# Reviewing a minibinder against a Nocardiaceae PE-PGRS family protein

Target, a PE-PGRS family protein from Nocardiaceae (possibly one domain of it): METRKPESSTDLEAAIKVVSQAEPEPIREHWAEIGGVRYPPKQAYQLISNLPRSSFTSHTALARLRGIGFTTSVYQTRIGEKQTETDANPGAPRGDYTHLSASFSTLLEFLTTNELTEHLSAAESAFAGSGTTGCADTVERFHFSEDLLDAALAVRQHVGRLNDVIHATVIARCLPLILEPGETVTVRPSLGAGNDPSRPFDVETDRRIAEFKVSQWKGADTMRKRGVFADLVHLALDPTERRAQMFVVGSLPKKFLVASQATAEWALGRSSPHTRRRFEEKFGPAAQFTIAEFTSGPAAHIEIIDIATLVPSLGLADELL

Starting minibinder: MEYDWYKGQTHLAYLEIEKDGIDYDVNFYENKYGELLIVAADKDDEENVHDFDTIEEFEEWLK

Predicted structure:
């Protein structure tokens, strides 16, 4: 079952009509040619798709515009291999894999060669007092290359996918370990880390609901704190009598939820208005709860379980921070 | 916001600063829509948190 927008000649004609009504914004590096006029890819694709520009990259926009049938600029390799536009993409995923693997290696080498903080501090000292030539020399000496920037941007585009793979794999490995005899999974598990209203929880069975927070905590990460509390709230909002569980990595998430004197209002500050309204309708004003009070009161029935006991690969490395 | 900002986010960077005698942990995030969020959190007071949607807002706060 697959629903997707048509990518026919009709799509091409419709896209030209929509995009051509707008004046092209300034082009910096990449472009798509639409109706004989060059546009920035994110502008053109936003107009065609009605998606927010923040929901996709120029790389994605270029790929989609090419799929519709437009001529676009392409990313260049800088390693000197014979991968011109005429030789690129011999029709195999190997080309895409090789590029992404090289990008990952470039970024990883930069991040592991020296301590990043010390490297940046030294570069700051070298920039201080410099003019154009001195700054250019510092860029080269400290390896702030275009290849590094392109690699970091390419890897950043896919970091969400890595989190989805980790999330899905943890859930899949946990299911046979946590299900009781006779218990069955009743709803397609939500293996990705997305907002799917038809699946409000990661796992639902005939006996339980469960959320999985598999991100490794750094002790200073306020958004991890907000996210874990919001999931506790979502579990507490469930009106059924099913067992409610939250699986976390390490001891820090439970310590936070049990002990924090911050308000639920603070913790829900980046949750949707819908979540905040549901909270207030069921529990009253969020400002009147500390996180600890909510955990020990309305959420007292929710079990908070360290998944490292089930999936040792998730270890406790980040708890030492 | 009409969505949960924290879902699908990527942690971009971390730094520590001192401002007006208060030590802050500063974290930079990008969500799955490419939106930037900068959060400066007081190390000793979880409720003393400052959110910035742009680098310009953060830089103004640093002044």
């Amino acid at each position: 079952m697959e629903t997707r927008k048509p990518e026919s000649s009709t799509d091409l004609e419709a896209a030209i009509k929509v995009v051509s009504q707008a004046e092209p914004e300034p082009i910096r590096e990449h472009w798509a040619e639409i109706g004989g006029v060059r546009y920035p890819p994110k502008q053109a694709y936003q107009l065609i798709s009605n998606l927010p520009r923040s929901s996709f990259t120029s790389h994605t926009a270029l790929a989609r515009l090419r799929g519709i049938g437009f001529t676009t600029s392409v990313y260049q390799t800088r390693i000197g291999e014979k991968q011109t536009e005429t030789d690129a993409n011999p029709g195999a995923p190997r080309g895409d894999y090789t590029h992404l693997s090289a990008s990952f290696s470039t970024l990883l080498e930069f991040l592991t060669t020296n301590e990043l903080t010390e490297h940046l501090s030294a570069a700051e000292s070298a920039f201080a007092g410099s003019g154009t030539t001195g700054c250019a020399d510092t860029v080269e000496r400290f390896h702030f290359s275009e290849d590094l920037l392109d690699a970091a941007l390419a890897v950043r585009q896919h970091v969400g996918r890595l989190n989805d793979v980790i999330h899905a794999t943890v859930i899949a490995r946990c299911l046979p370990l946590i299900l009781e005899p006779g218990e069955t999974v009743t709803v397609r598990p939500s293996l990705g880390a997305g907002n799917d209203p038809s699946r409000p929880f990661d796992v639902e069975t005939d006996r339980r609901i469960a959320e999985f927070k598999v991100s490794q905590w750094k002790g200073a990460d306020t958004m991890r704190k907000r996210g874990v509390f919001a999931d506790l709230v979502h579990l507490a909002l469930d009106p059924t009598e099913r067992r409610a569980q939250m699986f976390v990595v390490g001891s820090l998430p439970k310590k936070f939820l049990v002990a924090s004197q911050a308000t639920a209002e603070w913790a829900l500050g980046r949750s949707s208005p819908h979540t905040r309204r549901r909270f207030e309708e069921k529990f009253g004003p969020a400002a009147q709860f500390t996180i600890a009070e909510f955990t020990s009161g309305p959420a007292a029935h929710i079990e908070i379980i360290d998944i490292a006991t089930l999936v040792p690969s998730l270890g406790l490395a980040d708890e030492l921070l | 916001m009409e969505y949960d900002w924290y879902k699908g986010q990527t942690h971009l960077a971390y730094l520590e600063i001192e401002k007006d005698g208060i030590d802050y942990d500063v974290n930079f995030y990008e969500n799955k829509y490419g939106e930037l969020l900068i959060v400066a959190a007081d190390k000793d007071d979880e409720e003393n948190v400052h959110d910035f949607d742009t680098i310009e807002e953060f830089e103004e706060w640093l002044k």

All structures and effects on binding described here were computed, so they are informed guesses rather than measurements.

## Candidate 1: T10E

The predicted effect of the binder substitution T10E on binding was essentially no change. The starting design was the template, meaning the best design so far, and it had no reliable placement on the target. The glutamate added a negative charge to the first strand but found no lasting partner, and it was not kept.

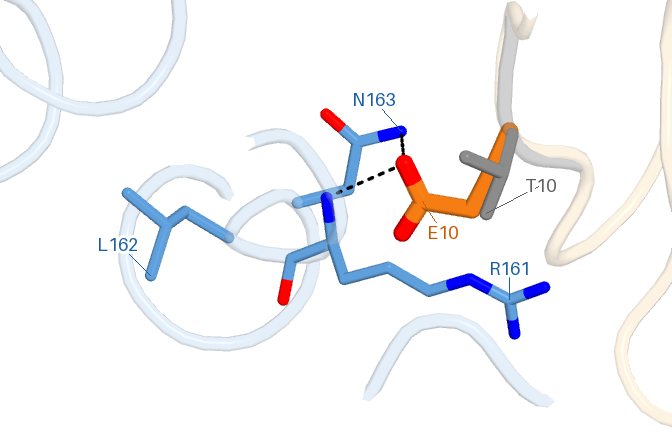
T10E near target R161, L162 and N163, with the old binder laid onto the new pose, the old side chain gray, the new one orange and target residues blue. Each close-up shows one of several predicted models, with close polar atoms joined by dashes; the discussion ignores those that don't recur across predictions.

## Candidate 2: Y6L and D51W

The variant with Y6L and D51W looked like a worse binder than the template in the prediction. It exchanged an aromatic loop residue for a smaller aliphatic one, and an acid on the fourth strand for a bulky ring. Neither design docked convincingly, so contacts could not explain the decline or assign it to either substitution. Both were dropped.

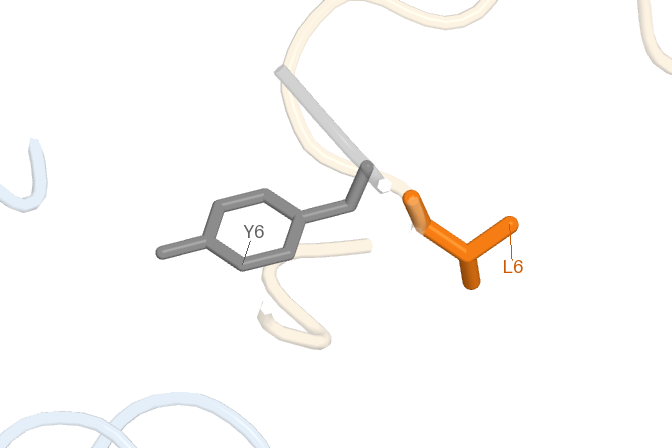
Y6L, with the old binder laid onto the new pose and no target residue close enough to draw.

## Candidate 3: D25W and Y29R

With D25W and Y29R, predicted binding deteriorated. Together they removed an acid from the second strand and introduced a base, making the binder less negative. Its placement remained uncertain and the cause of the loss was unclear. The template stayed as it was.

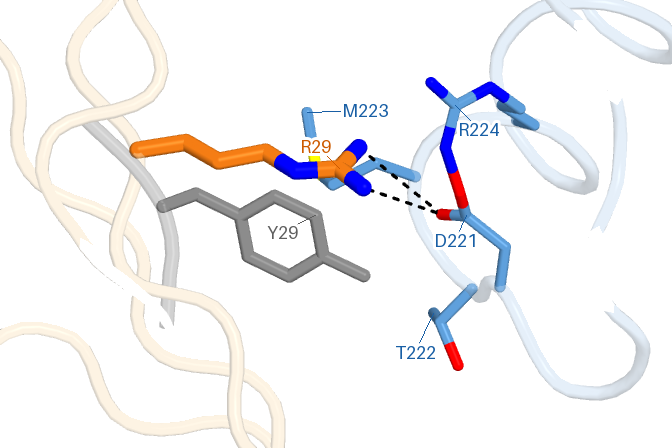
Y29R with target D221, T222, M223 and R224.

## Candidate 4: K7R and E30N

The computed verdict on K7R with E30N was no appreciable change. The first preserved a positive charge in a loop, and the second neutralized an acid on the second strand. The binder still lacked a defined position, and neither was retained.

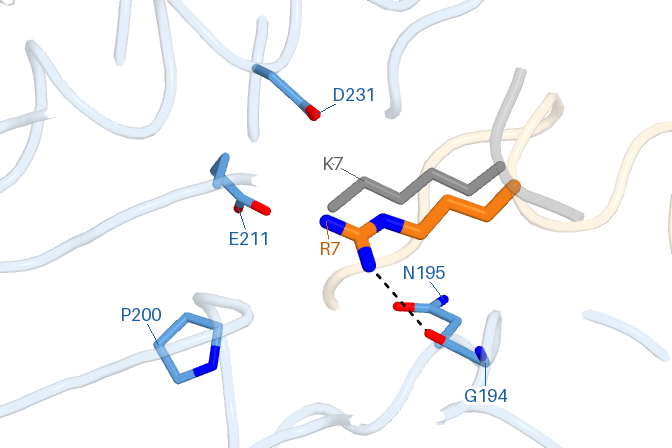
K7R near target G194, N195, P200, E211 and D231, with the old binder laid onto the new pose.

## Candidate 5: D25L

The D25L variant was predicted to bind neither better nor worse than the template. Replacing this second-strand acid with a hydrophobic side chain did not settle the binder on the target, and D25 stayed.

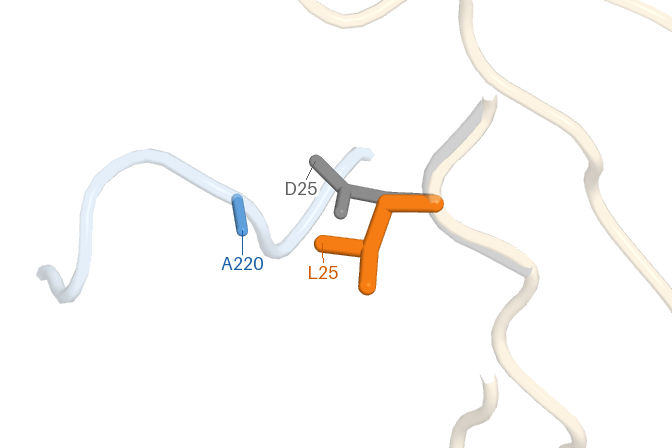
D25L beside target A220, with the old binder laid onto the new pose.

## Candidate 6: Y29P and Y33Q

For Y29P with Y33Q, modelled binding weakened. The pair removed aromatic rings from the second strand and the following loop. Proline lacks a backbone NH and generally suits strands poorly, so it may have disturbed the sheet, but there was no trustworthy complex in which to check this or separate the substitutions. Both were discarded.

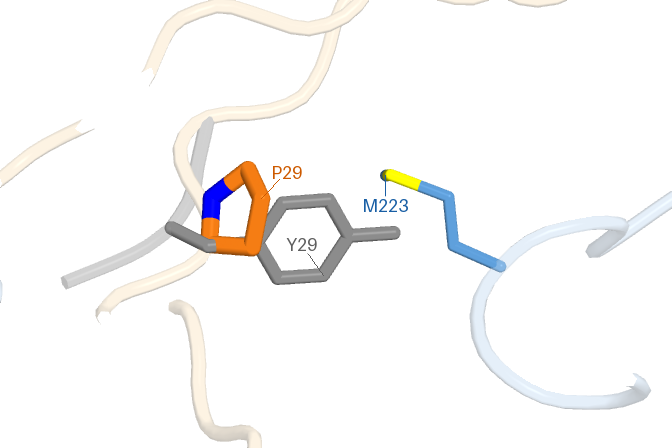
Y29P beside target M223, with the old binder laid onto the new pose.

## Candidate 7: E47Y

The prediction for E47Y was no real change in binding. An aromatic ring in place of this loop glutamate left the docking as uncertain as before, so the result said little about what the position preferred. E47 remained.

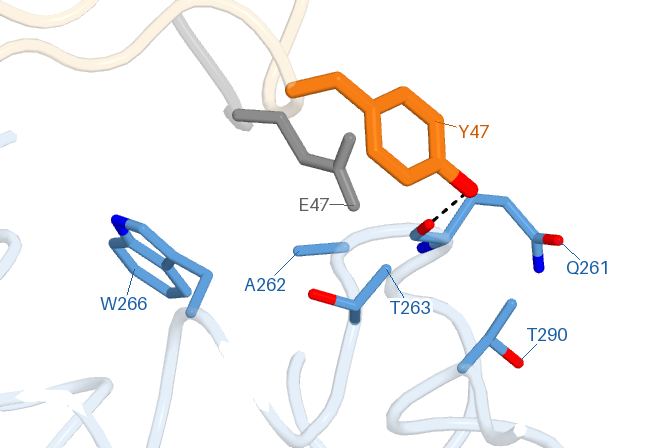
E47Y with target Q261, A262, T263, W266 and T290.

## Candidate 8: E35K

The E35K variant looked about level with the template in predicted binding. Reversing this charge on the third strand produced no dependable interface, and the substitution was set aside.

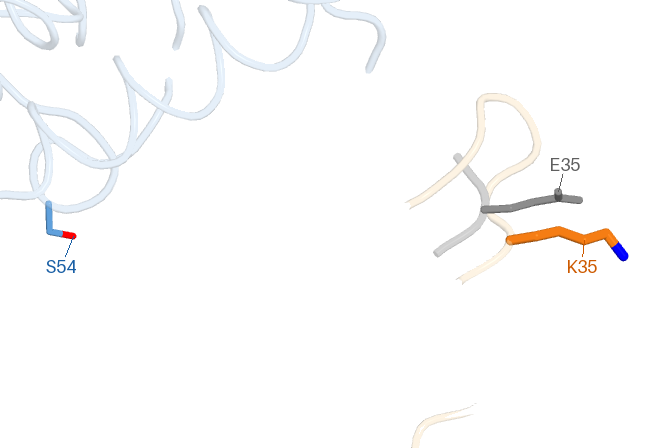
E35K near target S54.

## Candidate 9: Q9L

With Q9L, predicted binding improved greatly. The template had offered a polar glutamine at this loop position and had never docked reliably. The leucine rested against M223, in a helix of the target, and the binder now had a defined site.

Leucine and methionine can bury nonpolar surface together without leaving an amide short of hydrogen-bond partners. That pairing plausibly supplied an anchor around which the other contacts could form. The Q9L design became the template.

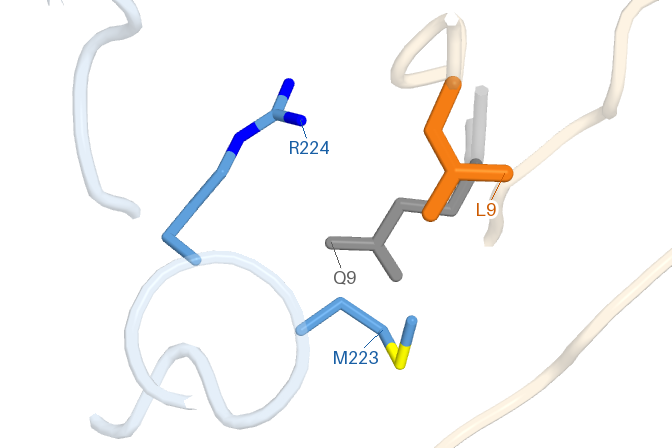
Q9L with target M223 and R224.

## Candidate 10: N27D and E30N

The computed result for N27D with E30N was a large loss in binding. In the template, N27 on the second strand hydrogen-bonded to the backbone of target K218. The aspartate lost that bond and only grazed target A220 and D221. Position 30 had no persistent target contact in either design.

The binder shifted, and its E46 gained contact with target A262. However, binder Y14 left target K218, and binder D25 lost both its contact with G219 and its hydrogen bond to the A220 backbone.

N27D was the likelier cause, although it was not tested alone. Aspartate cannot donate a hydrogen bond as asparagine does, and it brought a negative charge near target D221. Neither substitution was kept.

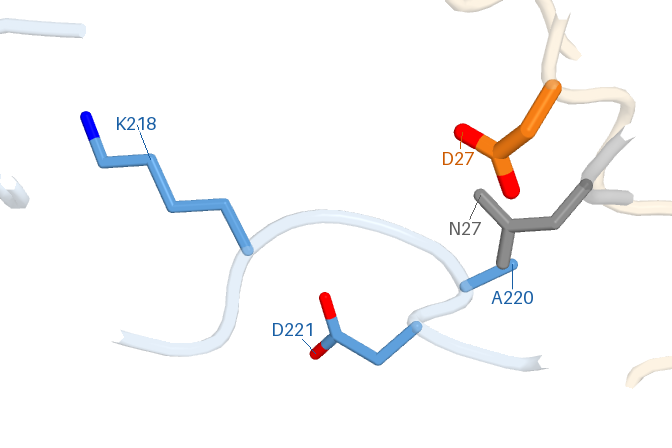
N27D with target K218, A220 and D221.

## Candidate 11: E47M

The E47M variant looked like a far worse binder than the template in the model. The loop glutamate had lain against target A262 and W266 and hydrogen-bonded to the T263 backbone. Methionine kept only the A262 contact. The neighboring binder residue, E46, gained a hydrogen bond to the A262 backbone but lost its salt bridge and packing with K225, along with its contact with F256.

The carboxylate of E47 probably held this loop in place, a job for which methionine's sulfur is a poor substitute. E47Y had presumably cost nothing because that template had no settled interface to lose. E47 was retained.

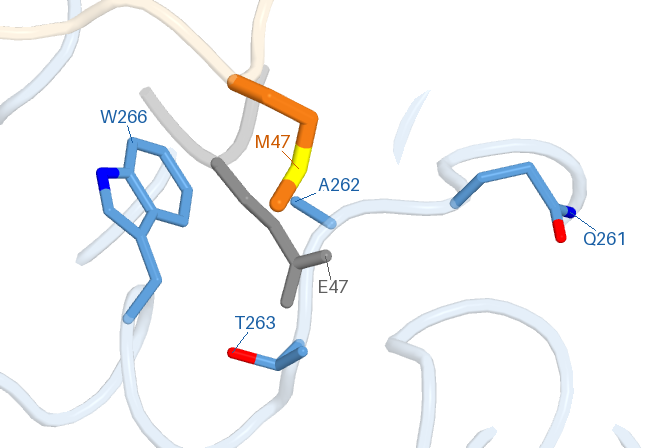
E47M with target Q261, A262, T263 and W266.

## Candidate 12: H11T

For H11T, predicted binding improved. The histidine on the first strand had only brushed target K218 and R224, whereas the threonine hydrogen-bonded to R224. The binder moved, bringing its W5 against target M223 and letting its Y29 hydrogen-bond to the backbone of T222 and M223. In exchange, binder A41 lost its packing with A220, and binder D51 its packing with R270.

A compact, strand-favoring side chain with a hydroxyl seemed to fit beside the arginine better than an imidazole ring. Part of the gain may have come from the repositioning around M223. H11T joined Q9L in the template.

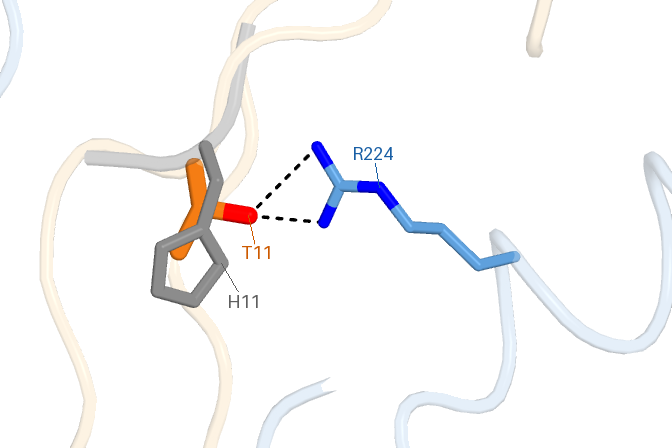
H11T with target R224, with the old binder laid onto the new pose.

## Candidate 13: Y6F and D51E

The prediction for Y6F with D51E was a gain in binding. Binder Y6 had contacted target G227, A230, R270 and S271. Phenylalanine kept these and added M223 and R226. On the fourth strand, D51 had formed a salt bridge with target R270, and the longer glutamate paired with R226 as well.

The pose shifted, giving up the binder's M1 contact with R270, its D4 hydrogen bond to S272 and its K32 hydrogen bond to the N195 backbone.

Losing the hydroxyl may have let the ring sit more snugly against the helix, while the extra methylene probably extended the acid's reach. The credit could not be divided between them, and both entered the template.

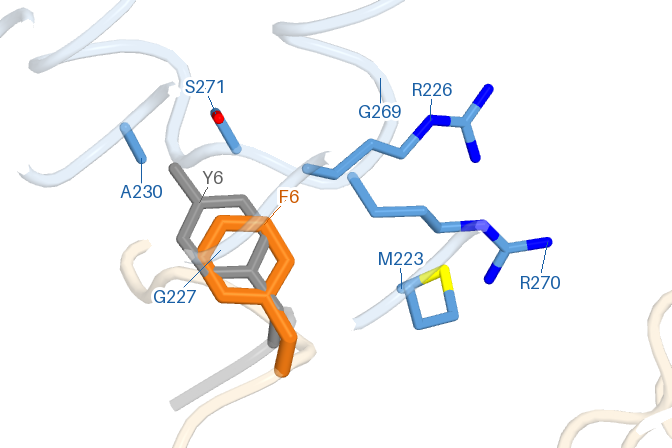
Y6F with target M223, R226, G227, A230, G269, R270 and S271.

## Candidate 14: L37Y and E51Y

The variant with L37Y and E51Y was predicted to bind far worse than the template. L37, on the third strand, had sat against target M223 and R270, but the tyrosine contacted T57 instead. Y51 hydrogen-bonded to R226 and lay against R270, without the glutamate's salt bridges.

As the binder moved, its Y33 met target H59 and its V49 met T222. Its L9 lost contact with R224, and its Y29 lost the bonds to the T222 and M223 backbone. Excess bulk at 37, the missing charge at 51, or both could have displaced it. The template was unchanged.

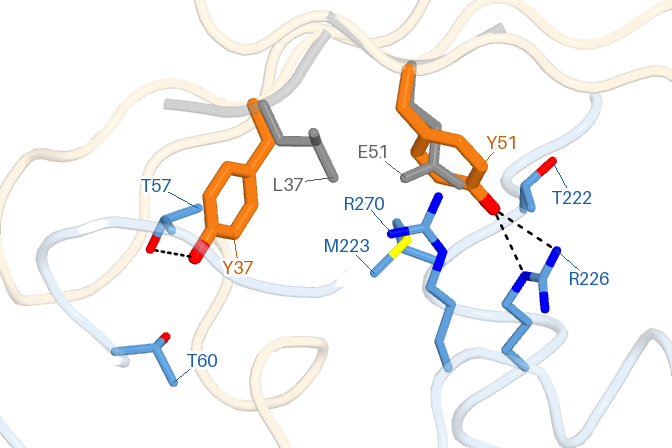
E51Y and L37Y with target T57, T60, T222, M223, R226 and R270, with the old binder laid onto the new pose.

## Candidate 15: N27R and L37A

With N27R and L37A, modelled binding deteriorated sharply. The arginine preserved the hydrogen bond to the target's K218 backbone, added a bond to the A220 backbone and lay against D221. The alanine, however, scarcely reached M223 and R270, which leucine had covered. The binder shifted, separating its F6 from M223 and its Y14 from K218 and G219.

Shortening position 37 probably left a gap in the nonpolar packing, although the long arginine could also have pushed the binder out of place. Both substitutions were dropped.

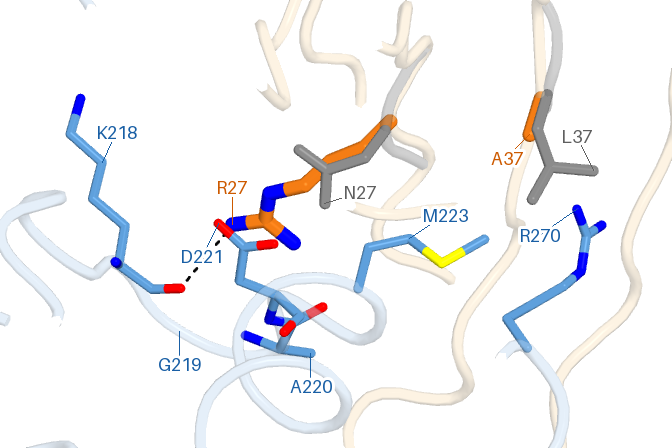
N27R and L37A with target K218, G219, A220, D221, M223 and R270.

## The final design

The best design was candidate 13, which carried Y6F, Q9L, H11T and D51E. It was predicted to bind far better than the starting design, with a confidently modelled interface.

Final sequence: MEYDWFKGLTTLAYLEIEKDGIDYDVNFYENKYGELLIVAADKDDEENVHEFDTIEEFEEWLK

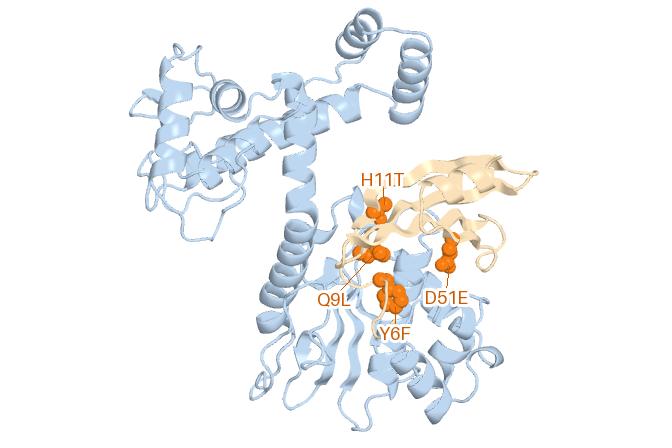
The whole final complex, with the target pale blue, the binder pale orange and side chains that differ from the start shown as orange spheres.

## What the predictions favored on this target

The predictions favored a nonpolar cluster around target M223, made by binder W5, F6, L9, Y29 and L37, with V39 against neighboring T222. Leucine at 9 had the strongest support, since it alone produced a large gain. Position 6 appeared to suit phenylalanine, and position 37 a medium-sized aliphatic side chain, though both were changed only in pairs.

Polar contacts surrounded that cluster. Threonine was preferred to histidine at binder position 11, facing target R224, and glutamate at 51 reached R226 and R270. Binder Y14, D25 and N27 held the target loop from K218 to A220, with position 27 apparently needing a hydrogen-bond donor. Binder Y29 bonded to D221 and the adjoining backbone, while D4 and W5 bonded to the backbone of S272 and R270, respectively. In another binder loop, E46 engaged target K225, F256, S260 and W266, and E47 engaged A262, T263 and W266.

The clearest substitution to avoid in the docked binder was methionine at 47. Paired substitutions also cautioned, less directly, against aspartate or arginine at 27, alanine or tyrosine at 37, and large aromatic rings at 51. Neutral results from before the binder had docked reliably were weak evidence that a position could be changed freely.